User: One tyrosine, on a strand of the Kipferlia bialata acylphosphatase, is touched by all three heavy-chain loops of this antibody Fv. How do substitutions around that site fare?
The target: MQAAAFRVTGRVQGVWMRKYTREAALKNGAKGYVENMPDGSVAGWAMCDAEGLSHFEAFLHEGSPGARVETVEMEPMTDTGILYILC
The starting Fv, numbered sequentially along each chain: VH: EVQLVESGGGLVQPKGSLKLSCAASGFTFSNHFMNWVRQAPGKGLEWVARILNKPFNYATYYADSVKDRFTISRDDSQSMLYLQMNNLKTEDTAMYYCVREERIGGYILSAYYLDYWGQGTLVTVSA VL: DIQMTQSTSSLSASLGDRVTISCRASQDIEYGLNWYQQKPDGTVKVLIYYADELQSGVPSRFSGSGSGTDYSLTISNLEQEDIATYFCQQSESTVGTFGGGTKLEIK

Backbone model:
Amino acid sequence: MQAAAFRVTGRVQGVWMRKYTREAALKNGAKGYVENMPDGSVAGWAMCDAEGLSHFEAFLHEGSPGARVETVEMEPMTDTGILYILC
Amino acid sequence: EVQLVESGGGLVQPKGSLKLSCAASGFTFSNHFMNWVRQAPGKGLEWVARILNKPFNYATYYADSVKDRFTISRDDSQSMLYLQMNNLKTEDTAMYYCVREERIGGYILSAYYLDYWGQGTLVTVSA
Amino acid sequence: DIQMTQSTSSLSASLGDRVTISCRASQDIEYGLNWYQQKPDGTVKVLIYYADELQSGVPSRFSGSGSGTDYSLTISNLEQEDIATYFCQQSESTVGTFGGGTKLEIK
């Protein structure tokens, strides 16, 4: 199991991005959460095996059907506090 | 044992200012989003403000009724939550609760809940 | 802009009764619904989160149900300590909103 923080920029709010992110997580067995940020980005955490996390990252680059994704940032999480929140 | 202890409430005149504090203990404060919720006398609960943690750049959110007048902040090194209240109005009279936010485990969700509440501190805005 | 309605503001019941408190959202909140108990002394705690998940330490006589726009809190086998006001809260949107509360009294 690996955990990563993610941040997605572009036209990603008001386009059902959180809904499609949840669906992508379910499909890949990922746990975590997603949040609309005040600066217009979408950010959160995901935890699953390496293959699932890779597939989840691929979804983030595509985004929801109405989204226009500009950047995807993913960082490995070694902070046990974030992992504690996910459990 | 999780504890949240609010302080700084009191009597203040309209257009005045007041700063509330909340001392947190019994958990790793920096791992949680934090909220202020208020309750006017004889009324229901009203969410006031929310602040995220360091991985989310301490982003803040406000109820429309307090936007541009109130500022939520936190000091993770001291495990303190704050609410700076400016240009106070009589309708700001309420018990103010410091509240810990928790995320729902499982699949990626945007939903959360408010799992630990302080005892509250009373703010009375009266001429 | 999600409005939460608790149509019953006050409820009276006898010890041992089964009581149901309703909460309606102005739009689908996809199980993002929490229930809180406020005791007469003002202390607040969460009972149920995500529509039907019981918070650790909360008696199993409390349960939640519902979906879409309609949710309920059920208290089976009512006890004296259940005298309180119960609030629902949606947390599907970034900023949560509370229902108006339902005050529960024992006859």

Model: That tyrosine is target Y33. The site extends from it across neighboring strands to a helix bearing R18 and R22. All structures and changes in binding here are predictions, not measurements.

User: What does heavy-chain F56M/L109W do?

Model: It is predicted to bind better and becomes the working design. In CDR-H3, L109 offers only a backbone hydrogen bond to target G32. Tryptophan reaches between helix and strands, touching target F6, T21, A25, Y33 and F56, and hydrogen-bonds to the A30 and V34 backbones. In CDR-H2, methionine loses target G44 and W45, so the tryptophan probably supplies the gain.

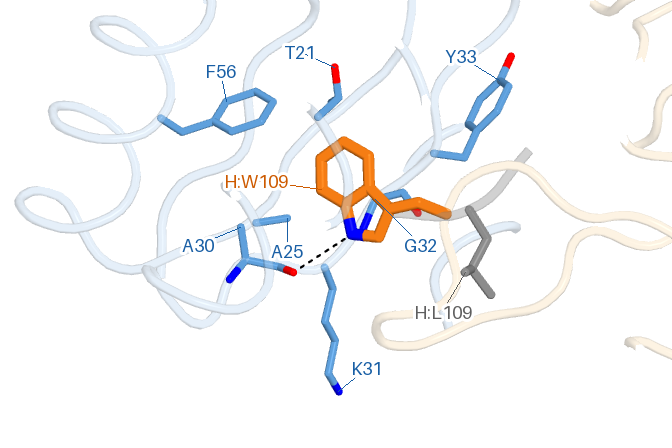
Heavy-chain L109W near target A25, Y33 and F56, with the old side chain gray, the new one orange and target residues blue. These views use one predicted model apiece and draw its polar contacts as dashes; only those that persist from model to model count as bonds in the text.

User: And heavy-chain N53G/R103E?

Model: The calculation strongly disfavors it. N53 only grazes target I85, but R103 lies against Y33 and I85 and forms a salt bridge with E35. Glutamate could repel that acid, and glycine may loosen CDR-H2. With no reliable placement for the variant, both remain guesses.

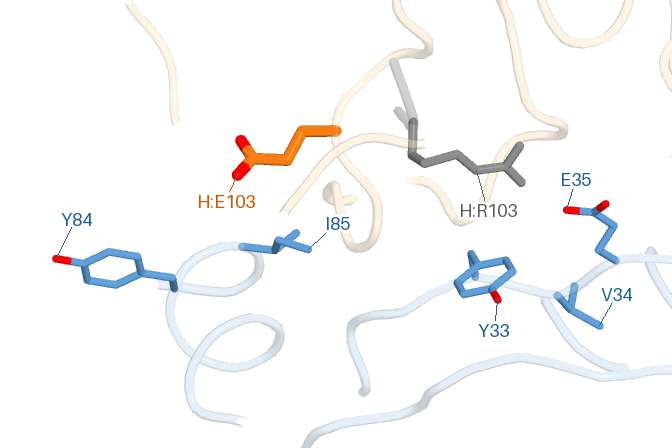
Heavy-chain R103E beside target Y33, E35 and I85.

User: What about heavy-chain P55F/R103H/S110D?

Model: The predicted effect is positive, and all three carry forward. Phenylalanine in CDR-H2 keeps proline's contacts with target W45 and I82 and adds A5 and M77, covering more hydrophobic surface. Aspartate in CDR-H3 turns a faint contact into salt bridges with target R18 and R22. Histidine keeps Y33 and I85 but gives up the E35 bridge, which is apparently dispensable here.

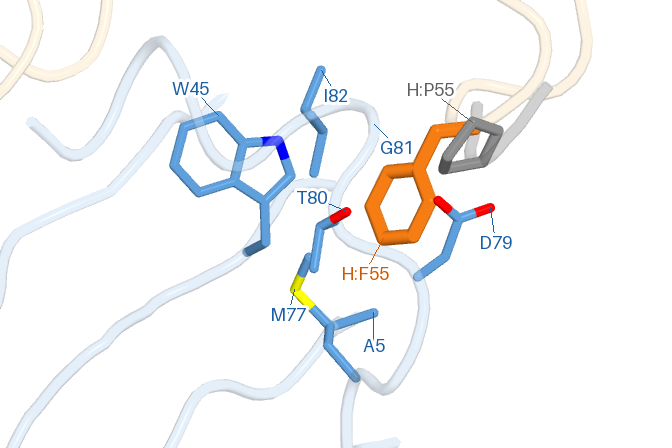
Heavy-chain P55F among target A5, W45, M77 and I82.

User: How does heavy-chain F55P/Y107Q/D110E compare?

Model: It is predicted to bind far worse, and its position on the target is uncertain. The substitutions remove the ring covering target W45 and M77, replace the CDR-H3 tyrosine lying along G29, A30 and K31, and lengthen the acid facing R18 and R22. Lost aromatic surface is a plausible cause.

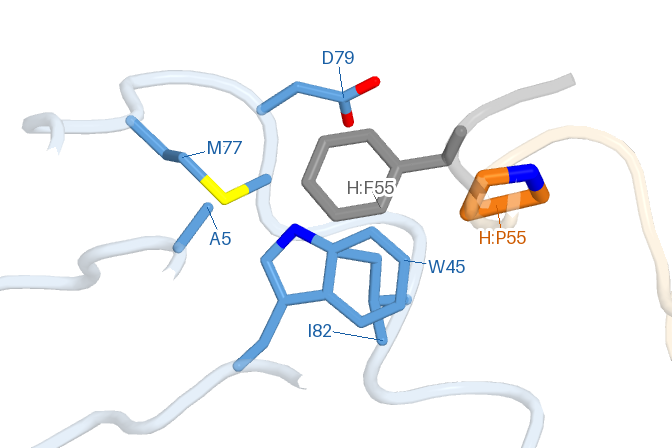
Heavy-chain F55P near target A5, W45 and M77.

User: Next is heavy-chain R50K/F55H/Y107E.

Model: The predicted effect is strongly negative. Lysine in CDR-H2 fails to keep arginine's salt bridge with target E35, despite having the same charge. Histidine, smaller and more polar than phenylalanine, retains only M77 of the hydrophobic patch. Glutamate leaves the G29 to K31 stretch and touches L26. Any of these could contribute.

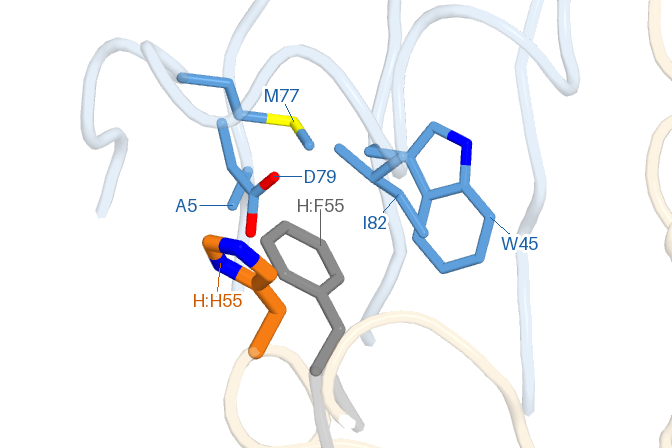
Heavy-chain F55H near target W45, M77 and I82.

User: And heavy-chain R50S with light-chain E30D?

Model: This pair is heavily disfavored, with no dependable model of the complex. Serine cannot replace the salt bridge from R50 to target E35. In CDR-L1, E30 pairs with target K19 and R22, and aspartate keeps that charge on a shorter arm. Losing the arginine seems the greater disturbance.

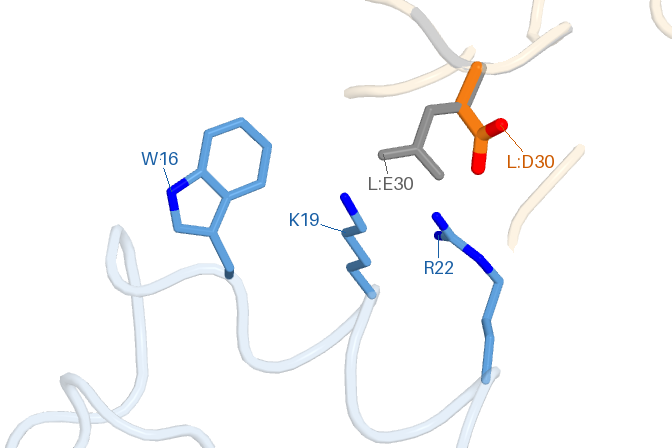
Light-chain E30D, laid onto the earlier design's pose, near target W16, K19 and R22.

User: What happens with heavy-chain L52I/G106L?

Model: The variant is predicted to bind much worse and cannot be placed with confidence. L52 only brushes target E35 and M37, whereas the G106 backbone hydrogen-bonds to G32 and I85. Leucine may restrict a CDR-H3 shape that glycine allows, or isoleucine's branching may disturb CDR-H2.

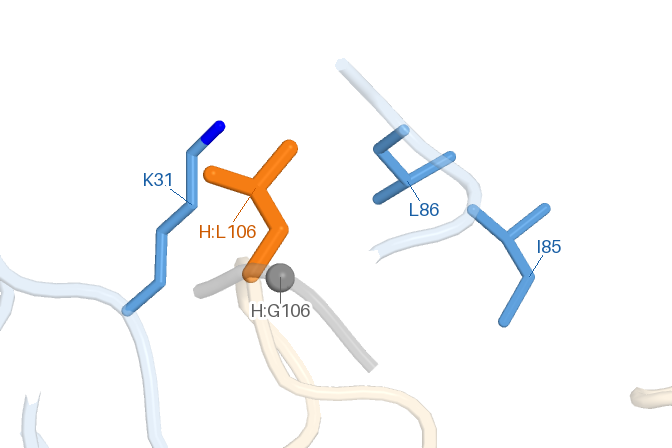
Heavy-chain G106L beside target K31, I85 and L86.

User: And heavy-chain N31D/A59L/Y107S?

Model: The calculation disfavors it by a wide margin, leaving the binding geometry unresolved. N31, in CDR-H1, lies against target Y84, A59 against P38, and Y107 along G29 to K31. Adding charge at the first, adding bulk at the second or removing the ring at the third could each spoil the fit.

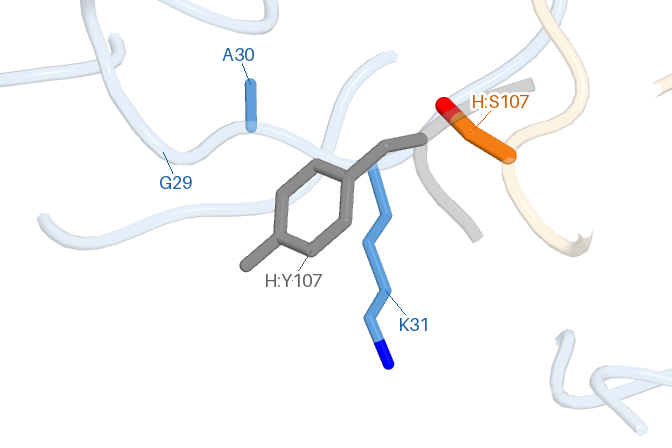
Heavy-chain Y107S near target G29, A30 and K31.

User: How about heavy-chain F55V/H103Y/W109E?

Model: It is predicted to bind worse. Glutamate loses all of tryptophan's packing between helix and strands, making only a backbone hydrogen bond with target V34. Valine reaches only I82. Tyrosine adds W45 to histidine's contacts, but the antibody shifts on the target, and the lost hydrophobic contact probably outweighs that addition.

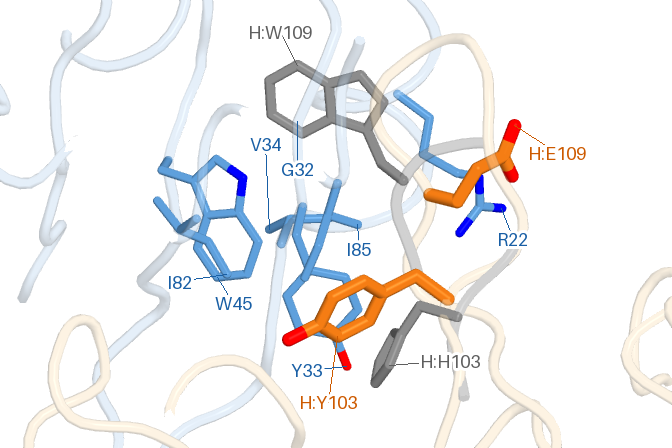
Heavy-chain W109E and H103Y near target Y33, V34, W45 and I85.

User: What of heavy-chain R50Q/W109F?

Model: The predicted effect is very negative, and no trustworthy arrangement emerges. Glutamine lacks the charge to pair with target E35. Phenylalanine is smaller than tryptophan and has no ring NH to offer the A30 backbone. Since both change together, this step cannot show whether phenylalanine alone would be tolerated.

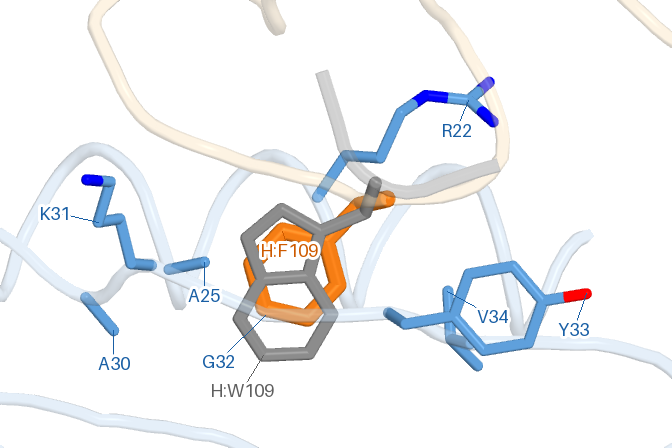
Heavy-chain W109F near target A25, A30 and Y33.

User: Then heavy-chain G106L/D110E?

Model: The calculation disfavors it. Leucine touches target K31 and L86 but loses glycine's backbone hydrogen bonds to G32 and I85, and neighboring heavy-chain Y107 loses G29 and A30. Glutamate keeps both arginine salt bridges, though not the V34 contact. That suggests the cost lies more in the loop's fit than in charge pairing.

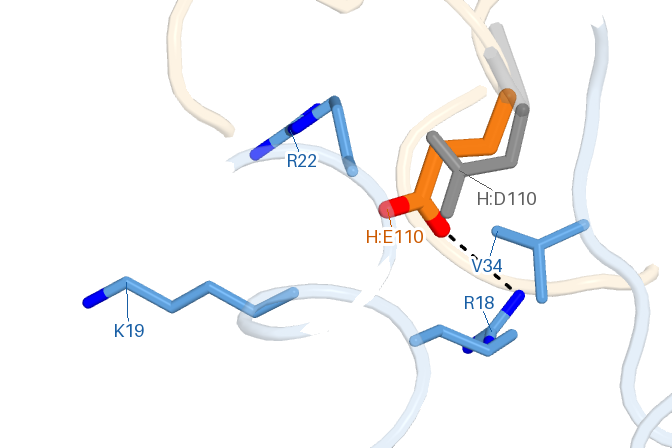
Heavy-chain D110E near target R18, R22 and V34.

User: And heavy-chain W109L with light-chain T94Q?

Model: This is predicted to bind worse. Leucine touches only target R22, giving up tryptophan's reach to F6, A25 and F56. In CDR-L3, glutamine turns a marginal contact into a hydrogen bond with the target N36 backbone. That bond apparently cannot compensate for the vacated space.

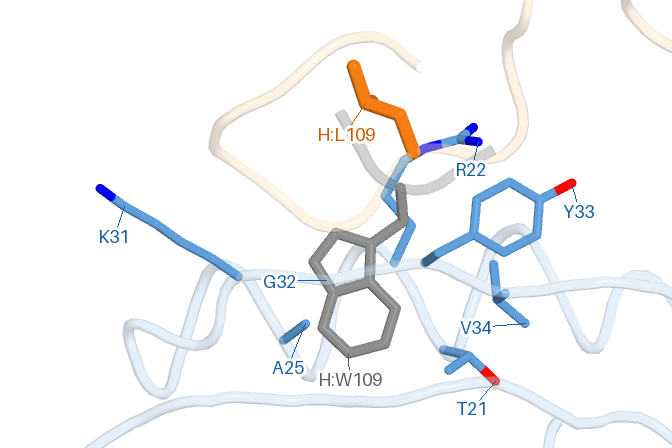
Heavy-chain W109L near target R22, A25 and Y33.

User: What does heavy-chain H32Y/M56F/Y112R do?

Model: The calculation favors it, making it the working design. The restored phenylalanine keeps target Y33, M37 and A43 and gains E35 and G44, though W45 drops out. Its flat ring may suit this strand surface. Tyrosine in CDR-H1 loses histidine's faint contact with Y84. Arginine replaces a CDR-H3 tyrosine that had no steady contact and lies near target R18, a like charge, while light-chain E92 gains a salt bridge to R18. No single substitution can take the credit.

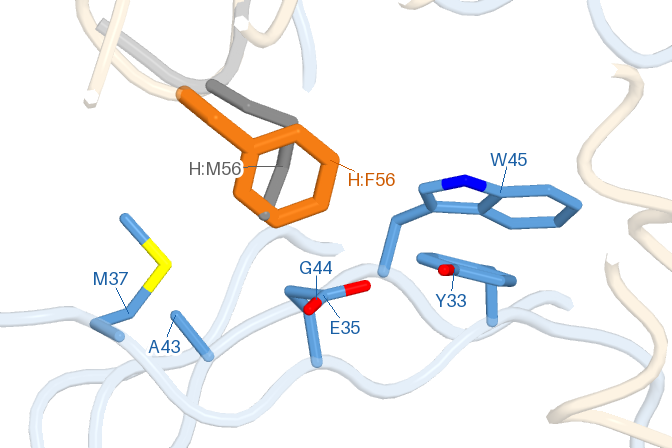
Heavy-chain M56F beside target Y33, E35, M37 and G44.

User: And heavy-chain I108N with light-chain E30D/D52S?

Model: The predicted effect is positive, and all three are kept. D30 retains target W16 and K19 and recovers a salt bridge to R22 that glutamate no longer makes. Position 108 merely skims R22 either way, and light-chain 52, in CDR-L2, has no steady contact, so contacts explain little there. E30D is evidently tolerated here, which points toward R50S in the earlier pairing.

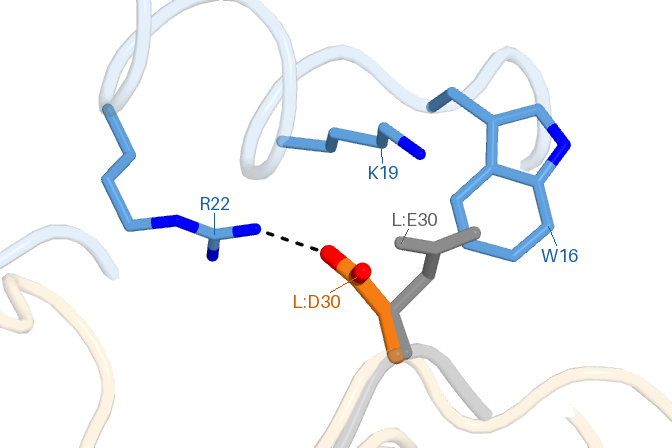
Light-chain E30D near target W16, K19 and R22.

User: How does heavy-chain F33Y/F55L/G106S fare?

Model: It is predicted to bind far worse. Tyrosine in CDR-H1 keeps the contact with target Y33. Leucine holds W45 but loses A5, G44, M77 and I82, while serine loses the backbone hydrogen bond to G32 and only grazes K31. Reduced hydrophobic coverage and a disturbed loop are both plausible causes.

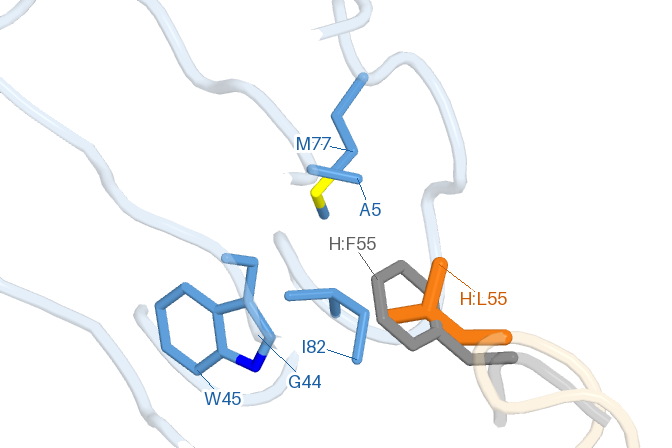
Heavy-chain F55L near target A5, W45, M77 and I82.

User: What about heavy-chain I104V/G105P with light-chain T94D?

Model: The predicted effect is negative. The shorter valine loses isoleucine's contact with target I85. Proline loses glycine's slight contact with G32 and Y33 and may stiffen CDR-H3 unfavorably. Aspartate weakens threonine's contact with N36 and brings negative charge near target E35.

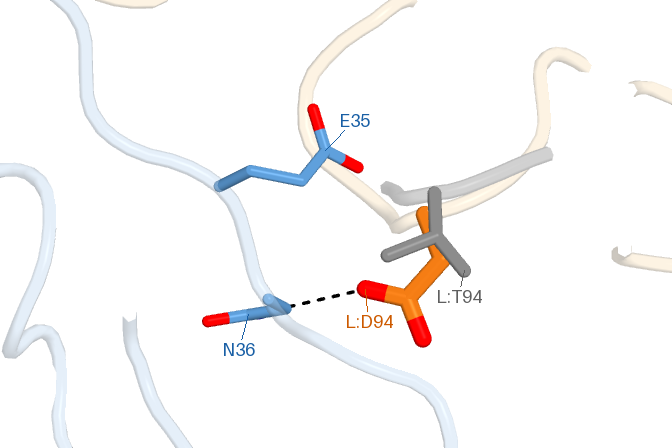
Light-chain T94D beside target E35 and N36.

User: And heavy-chain L52I/F56G/N108D?

Model: It is strongly disfavored, with no credible docked structure. Glycine removes the ring spanning target Y33, M37 and A43 to W45, the most obvious loss. N108 has little contact to lose. L52 now rests against E35 and M37, and both variants carrying L52I fare very poorly, so it remains suspect too.

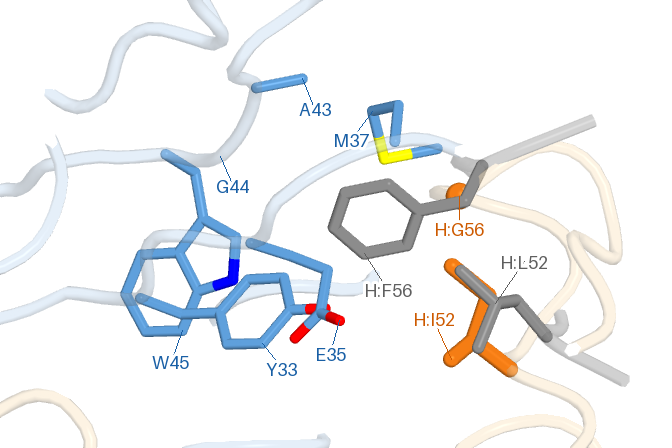
Heavy-chain F56G and L52I near target Y33, E35, M37 and W45.

User: Which design comes out best overall?

Model: The working design from the I108N step, which is predicted to bind far better than the start and has a confidently modelled interface. It carries heavy-chain H32Y/P55F/R103H/I108N/L109W/S110D/Y112R and light-chain E30D/D52S. In this model, heavy-chain R112 also forms a salt bridge with target E35.
Its sequence: VH: EVQLVESGGGLVQPKGSLKLSCAASGFTFSNYFMNWVRQAPGKGLEWVARILNKFFNYATYYADSVKDRFTISRDDSQSMLYLQMNNLKTEDTAMYYCVREEHIGGYNWDARYLDYWGQGTLVTVSA VL: DIQMTQSTSSLSASLGDRVTISCRASQDIDYGLNWYQQKPDGTVKVLIYYASELQSGVPSRFSGSGSGTDYSLTISNLEQEDIATYFCQQSESTVGTFGGGTKLEIK

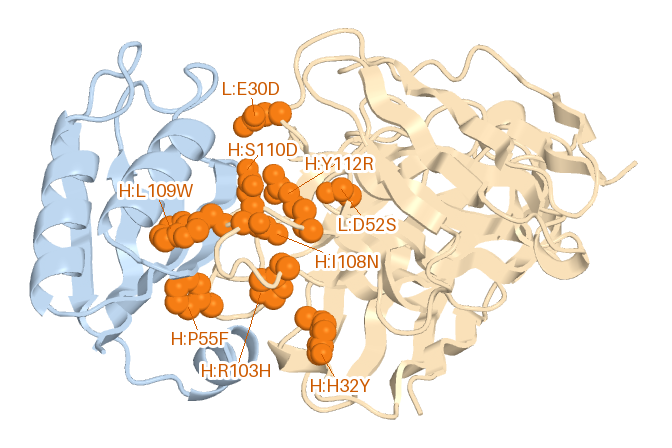
The final complex, with the target pale blue, the binder pale orange and side chains that differ from the start as orange spheres.

User: So what does this target want from a binder?

Model: The predictions favor large aromatic side chains on its hydrophobic surfaces. Heavy-chain W109 fills the space between helix and strands, F55 covers target A5, W45 and M77, and F56 lies across Y33 and M37, where methionine is also tolerated. They also favor complementary charges: heavy-chain R50 against target E35, and heavy-chain D110 with light-chain D30 and E92 against the basic helix residues R18, K19 and R22. In CDR-H3, they favor glycine at 106 for its backbone bond to target G32, with tyrosine at 107 alongside.

The calculation disfavors variants that shrink heavy-chain F55 or W109, strip F56 to glycine, or replace R50, G106 or Y107. Every step combines substitutions, so these preferences are inferred from patterns across variants, and none is tested alone.